The target is a bacterial protein of the nucleotidyltransferase family, and the binder is a helical miniprotein of 91 residues. The site combines nonpolar side chains from helices and a strand with loops bearing both positive and negative charges.

Target sequence: MTAEQPSHAQRPDGSPSLPQKVIAIHEALESARVPHAIGGALALAYYAEPRATIDVDINVFVATERWPRVRDALEPLGVDVALEVAALERDGQARLWWDRNPVDLFFSYDPFHEEMRRAARRVPFAETTIPILSPEHLAVCKAMFDRPKDWLDIEQILVATESFEVPEIEAWLEAMVGEADPRLARLREILVRLSLA

Starting binder: MSLYELWEELRELRKRVRSGRGGGDGDDAEEELIAFLESLSPEELIIILILIIEEFEDDDDDDDDDDDDDDDFYERFFRIIIIVAKKKRRR

Every structure and outcome here is a computer prediction, with nothing measured in a laboratory. Each round mutates the current lead, meaning the best design so far, and is compared with it.

## Round 1: W7L, D69E

The binder's W7, in helix 1, rests against target A9, while D69 in helix 4 has no lasting contact. Is predicted binding diminished by W7L and D69E?

Result: Yes, it is plainly diminished. No reliable bound structure emerges. Leucine may cover less surface than tryptophan, but the two mutations cannot be judged separately.

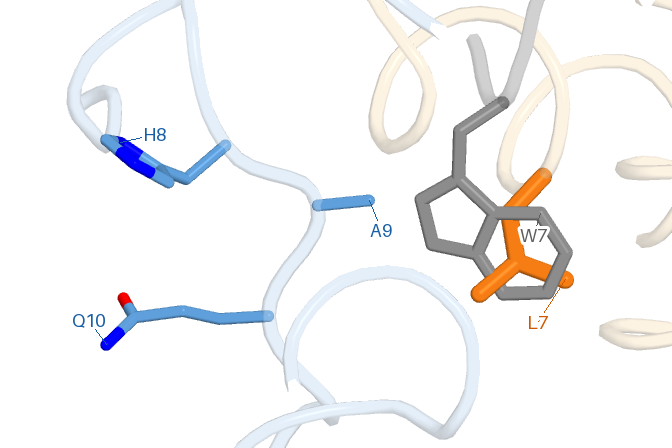
W7L beside target H8, A9 and Q10, with the old side chain gray, the new one orange and target residues blue. Throughout, dashed lines are the polar contacts of just the one model drawn; the text counts only contacts that most of the models share.

## Round 2: E55M, D61H, F73L

Binder residues E55 (helix 3), D61 (a loop) and F73 (helix 4) make no consistent target contact. Do E55M, D61H and F73L sacrifice predicted binding strength?

Result: No, predicted strength improves greatly, and this variant becomes the current lead. None of the new residues engages the target, although binder I53 now meets target T53 and binder D58 meets target P12. Removing two charges from a very acidic binder may help it settle, but the contacts leave the large gain mostly unexplained.

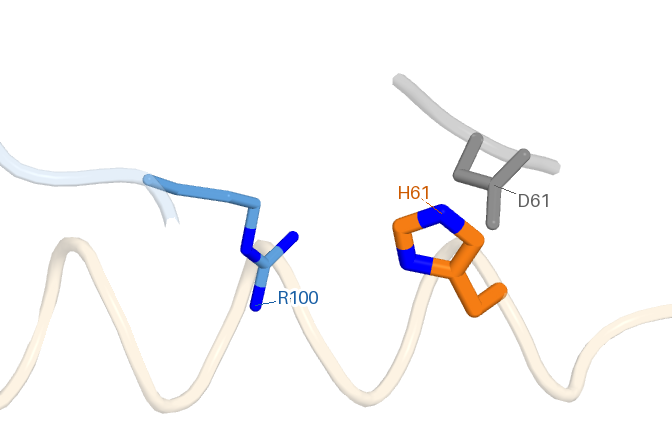
D61H and target R100, with the old binder overlaid on the new pose.

## Round 3: E43L, E57A, I82S

In binder helix 3, E43 touches target P124 and E57 forms salt bridges with target R11 and R100. In helix 4, I82 lies against target E49 and P50. How do E43L, E57A and I82S affect recognition of the target?

Result: Predicted recognition suffers badly, and the binder's placement becomes uncertain. Alanine cannot pair with arginine, making E57A a plausible cause, though the other mutations may contribute.

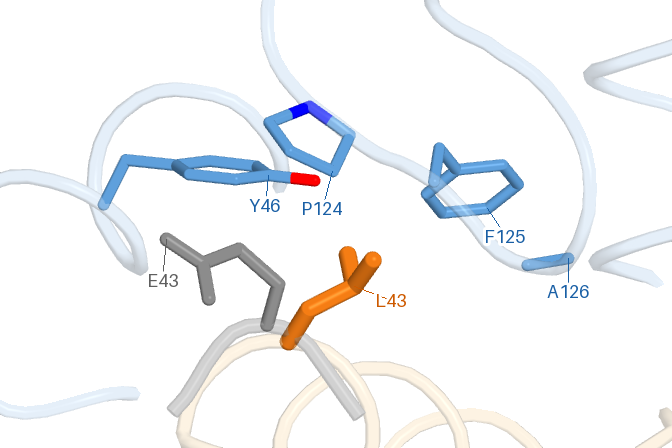
E43L near target Y46, P124, F125 and A126.

## Round 4: E43G, I82R

Binder E43 again starts against target P124, and I82 against target E49 and P50. True or false: with E43G and I82R, the binder is predicted to bind less well than the current lead.

Result: False; it is predicted to bind about as well, and the lead is retained. G43 only grazes target Y46 and P124, and R82 grazes E49. Binder P42 and A85 pick up contacts while I46 and I50 lose some. Positions 43 and 82 seem fairly tolerant, which adds to the suspicion around E57A.

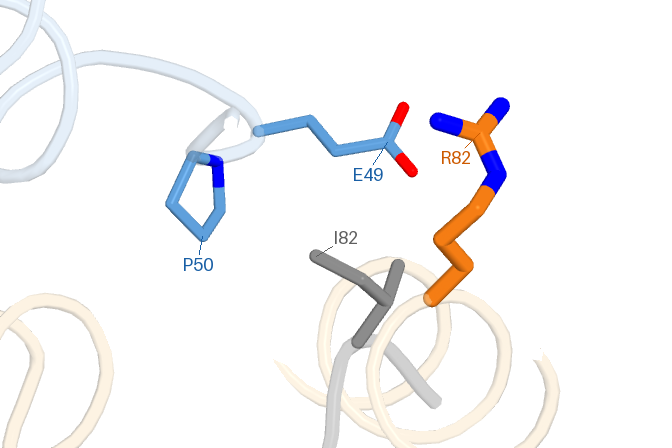
I82R beside target E49 and P50.

## Round 5: I46L, Y74D

The binder's I46, in helix 3, sits against target A45 and Y46, and Y74 in helix 4 brushes target A52. Where does the variant with I46L and Y74D stand relative to the current lead?

Result: Far behind in predicted binding, with no dependable pose. The site may need isoleucine's particular branching, or replacing an aromatic ring with a charge may unsettle helix 4.

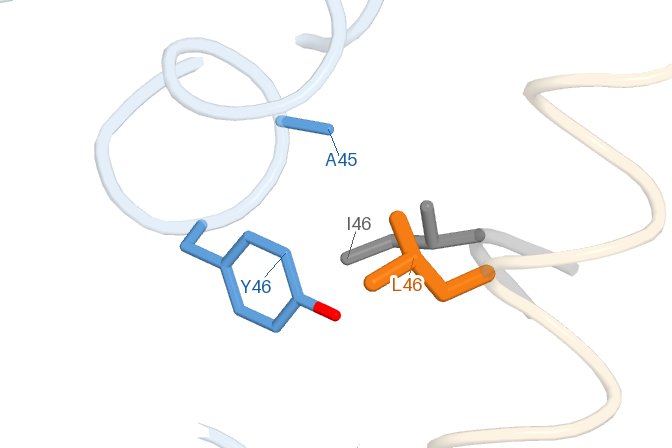
I46L beside target A45 and Y46.

## Round 6: I47V, E54Q

In binder helix 3, I47 contacts target P19, F125 and A126. E54 forms a salt bridge with target R11, lies against S17 and L18, and hydrogen-bonds to the L18 backbone. Is predicted binding diminished by I47V and E54Q?

Result: Yes, greatly. V47 keeps the same partners, and Q54 keeps everything except the salt bridge. Glutamine resembles glutamate in size but is neutral, so the lost charge is the likeliest explanation, though the smaller valine may matter too.

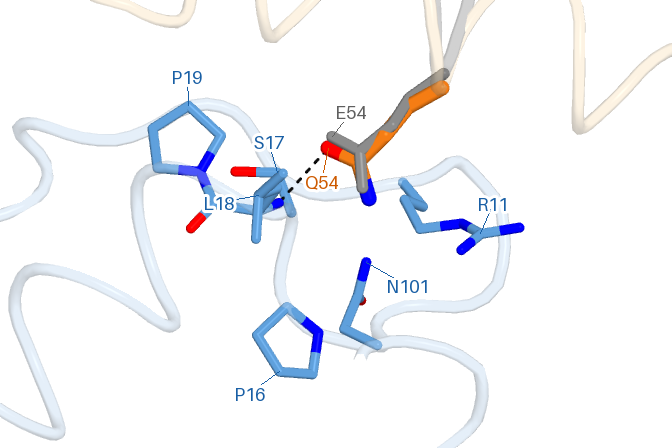
E54Q among target R11, S17, L18, P19 and N101.

## Round 7: I46M, E54Q, R89Q

Binder I46 touches target A45 and Y46, and E54 pairs with target R11. In helix 4, R89 hydrogen-bonds to the backbone of target A45 and A48. Do I46M, E54Q and R89Q sacrifice predicted strength?

Result: Yes, a great deal of it, and no clear binding arrangement is found. Position 54 again loses its charge, and glutamine at 89 may be too short to reach the backbone. Neither effect can be separated from that of I46M.

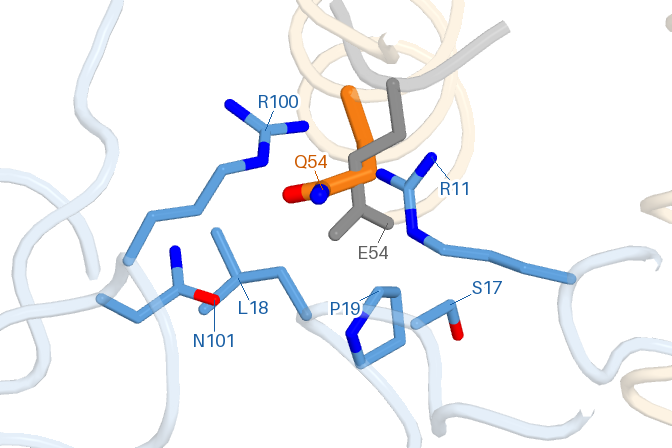
E54Q near target R11, S17, L18 and R100.

## Round 8: E57F, R89N

The binder's E57 bridges target R11 and R100, while R89 holds the backbone of target A45 and A48. What do E57F and R89N do to recognition?

Result: Predicted recognition plainly suffers. F57 has only a hydrogen bond from its backbone to R100, and N89 no longer holds the target. Binder E54 also loses its salt bridge to R11. Weakening polar attachments on two helices probably accounts for the decline.

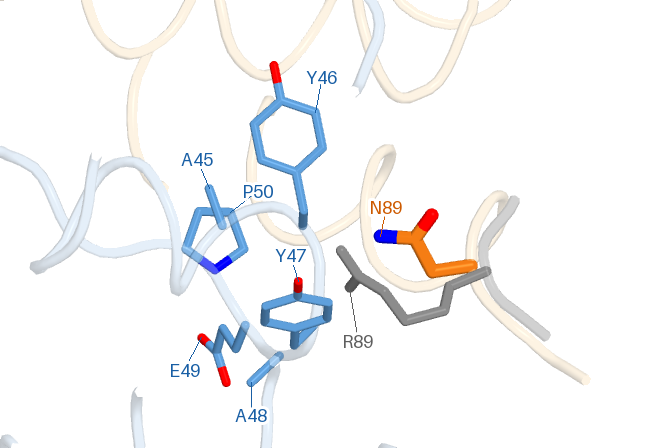
R89N beside target residues A45 through P50.

## Round 9: S2N, I47M

Binder S2, just before helix 1, touches target E127, and I47 rests on target P19, F125 and A126. True or false: with S2N and I47M, predicted binding falls below the current lead's.

Result: True, by a wide margin, and the complex cannot be modelled with confidence. Flexible methionine may fit less snugly than isoleucine, but asparagine at position 2 could equally be responsible.

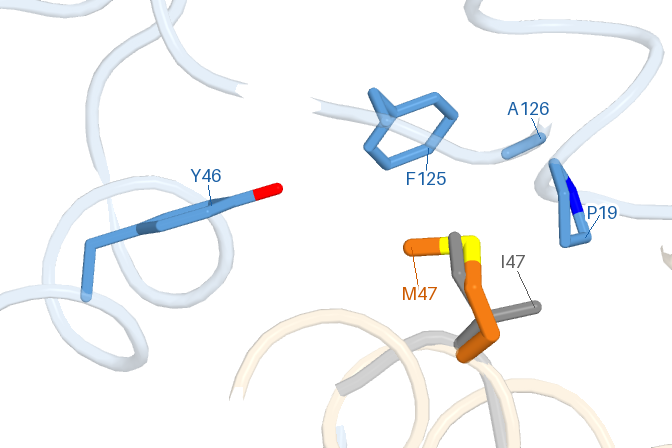
I47M near target P19, Y46, F125 and A126.

## Round 10: E8D, L49Y, E54Q

The binder's E8, in helix 1, has no regular partner. L49 in helix 3 touches target P50, and E54 pairs with target R11. Where do E8D, L49Y and E54Q leave the design?

Result: Far behind the current lead in predicted binding. D8 stays clear of the target, while Y49 reaches A45, P50 and R51 and hydrogen-bonds to the R51 backbone. Q54 touches R11 without a salt bridge. The added contacts apparently cannot offset the missing charge, or the bulky tyrosine has its own cost.

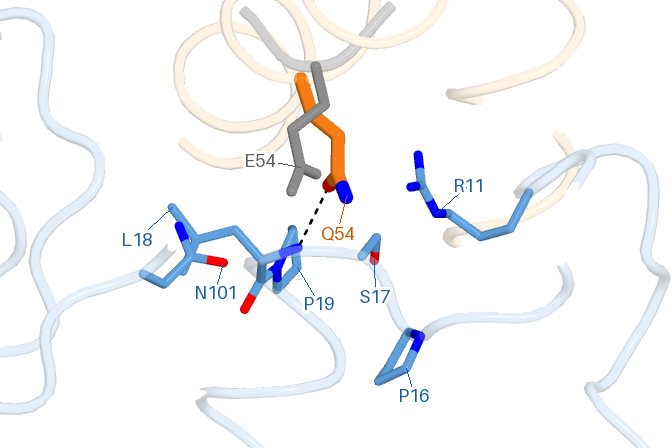
E54Q beside target R11, P16, S17 and L18.

## Round 11: L3F, Y74Q, K86R

In binder helix 1, L3 nestles against target A9, P19 and Q20, and its backbone hydrogen-bonds to E127. In helix 4, Y74 skims target A52 and K86 forms a salt bridge with target E49. Is predicted binding diminished by L3F, Y74Q and K86R?

Result: Yes, severely, leaving no trustworthy pose. Arginine preserves the positive charge, so crowding by phenylalanine or loss of the tyrosine ring seems more likely, though none is tested alone.

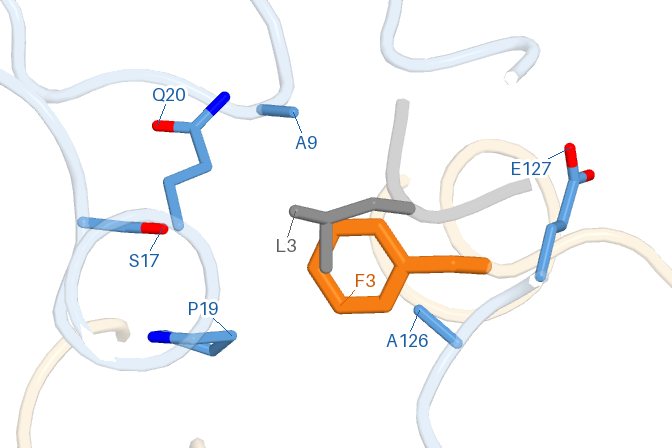
L3F among target A9, P19, Q20 and E127.

## Round 12: S2D, L3I, I46Q

Binder S2 touches target E127, L3 contacts target A9, P19 and Q20, and I46 meets target A45 and Y46. Do S2D, L3I and I46Q sacrifice predicted strength?

Result: Yes, heavily, and the binding mode is unresolved. Each mutation has a possible drawback: aspartate could repel E127, isoleucine changes the branching at position 3, and glutamine brings a polar group to a nonpolar contact.

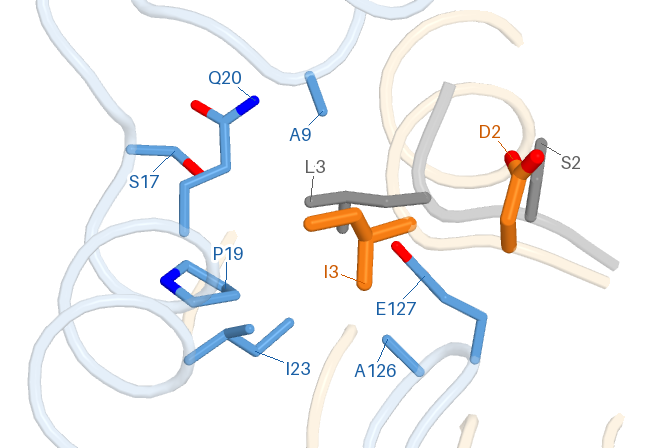
L3I and S2D near target A9, P19, Q20 and E127.

## Round 13: L3V, E54Y, K86R

The binder's L3 lies against target A9, P19 and Q20, while E54 and K86 pair with target R11 and E49, respectively. How do L3V, E54Y and K86R affect recognition?

Result: Predicted recognition suffers greatly, with no convincing placement. Tyrosine removes the charge at 54 and adds bulk, and valine may be too short at 3. The share due to K86R is unknown.

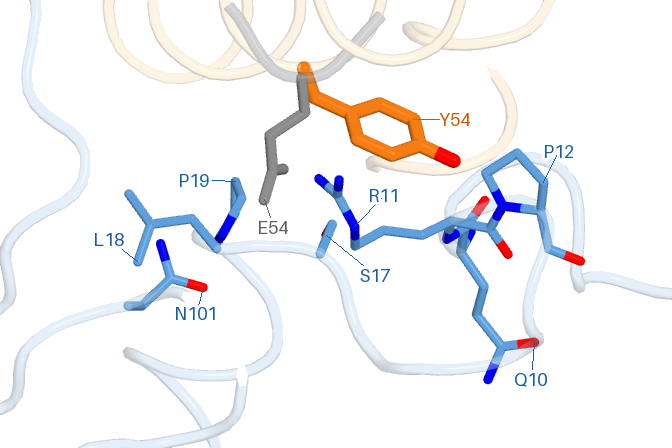
E54Y near target R11, S17 and L18, with the variant overlaid on the earlier design's pose.

## Round 14: L3P, I47T

Binder L3 and I47 both touch target P19, with I47 also meeting F125 and A126. True or false: with L3P and I47T, the binder is predicted to bind less well than the current lead.

Result: True, far less well, and its position is uncertain. Proline lacks a backbone NH for hydrogen bonding, and threonine is smaller and more polar than isoleucine. Either could weaken the grip around P19.

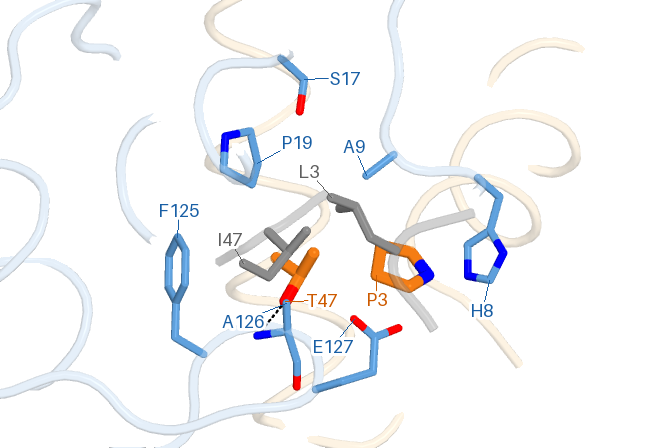
L3P and I47T near target A9, P19, F125 and E127.

## Round 15: I47W, E54L

The binder's I47 covers target P19, F125 and A126, and E54 engages target R11 and the L18 backbone. Where does the variant with I47W and E54L stand?

Result: Far behind the current lead in predicted binding, without a reliable pose. Tryptophan may be too large, while leucine's side chain can form neither the salt bridge nor the hydrogen bond.

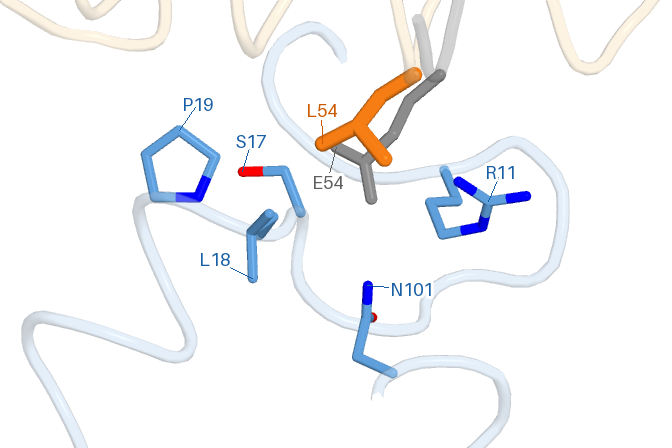
E54L near target R11, S17 and L18, with the variant overlaid on the earlier design's pose.

## Round 16: I50L, E54D

Binder I50, in helix 3, contacts target L18, P19, L42 and F125. E54 pairs with target R11 and hydrogen-bonds to the L18 backbone. Is predicted binding diminished by I50L and E54D?

Result: No, it is plainly enhanced, and this variant becomes the current lead. L50 keeps all those partners except L42, and D54 preserves every interaction of the glutamate. Binder F78 and A85 gain contacts with target A52 and P50, respectively. A shorter acid may let the binder sit closer, or leucine may suit the helix better; the credit cannot be divided.

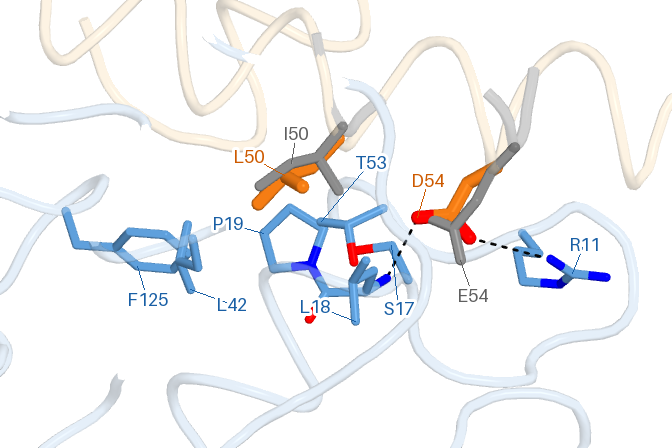
E54D and I50L among target R11, L18, P19, L42 and F125.

## Round 17: I47M, L50F

The binder's I47 now touches target F125 and A126, and L50 touches target L18, P19 and F125. Do I47M and L50F sacrifice predicted strength?

Result: Yes, predicted strength plainly falls. M47 keeps both partners, while F50 gains target L42 and T53 but loses F125. Binder E43 also leaves target Y46. The ring may shift the helix, although methionine remains a suspect after round 9.

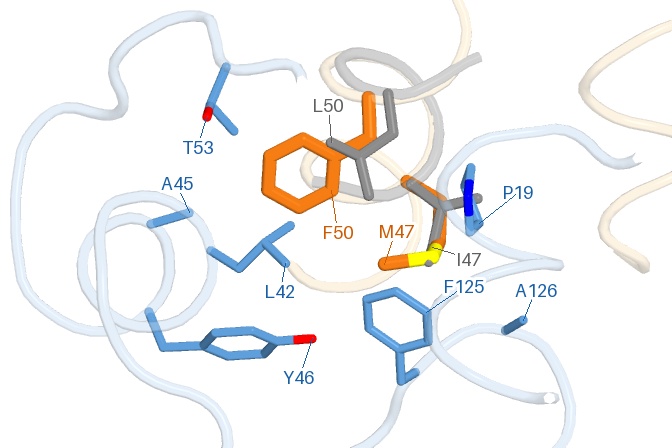
L50F and I47M near target P19, L42, T53 and F125.

## Round 18: W7L, L51Y

Binder W7 rests on target A9, and L51 in helix 3 rests on target P19. What do W7L and L51Y do to recognition?

Result: Predicted recognition plainly suffers. L7 still touches A9, and Y51 contacts S17 and P19 and hydrogen-bonds to the Q10 backbone. Binder D54 gains hydrogen bonds to target R11 and N101 but leaves S17, and E57 loses its salt bridge to R100. Tyrosine may disturb this polar network, though W7L also accompanies the decline in round 1.

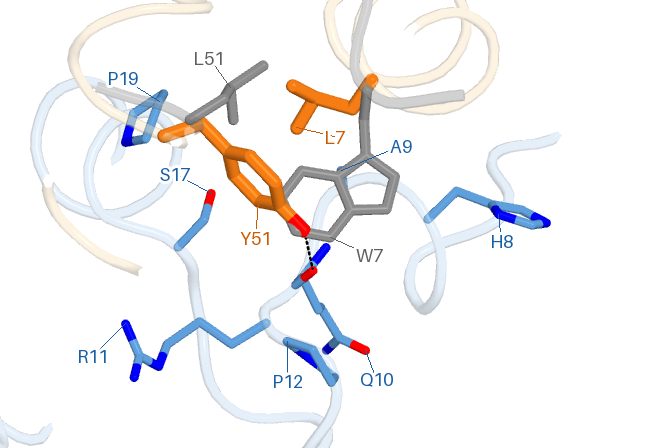
L51Y and W7L near target A9, Q10, S17 and P19.

## What this target wants

The best design comes from round 16 and carries E55M, D61H, F73L, I50L and E54D. It is predicted to bind far better than the start, with a confidently modelled interface.

Final binder: MSLYELWEELRELRKRVRSGRGGGDGDDAEEELIAFLESLSPEELIIILLLIIDMFEDDDHDDDDDDDDDDDLYERFFRIIIIVAKKKRRR

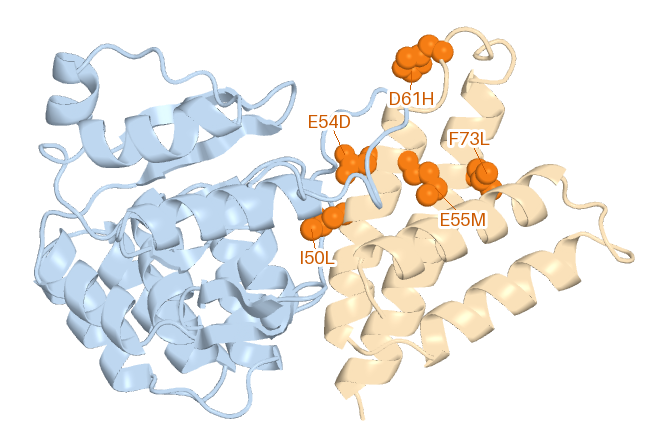
The whole final complex, with the target pale blue, the binder pale orange and side chains that differ from the start as orange spheres.

The predictions favor a nonpolar center built from medium-sized aliphatic side chains. Binder I46, I47, L50 and L51 together cover target L18, P19, A45, Y46, F125 and A126. Helix 1 adds L3 and W7 against target A9, with L3 also reaching P19.

Around that center, they favor matched charges: acids at binder positions 54 and 57 facing target R11 and R100, and K86 facing target E49. R89 adds hydrogen bonds to the target backbone. Positions 43 and 82 appear more forgiving, and mutations away from the interface can matter greatly.

The clearest thing to avoid is a neutral residue at 54, since every such variant has much weaker predicted binding. Replacing L3, I46 or I47, or adding aromatic rings at 49 to 51, also goes with poorer predictions, even when new contacts appear. Because mutations always come in groups here, each preference for a single position remains an inference.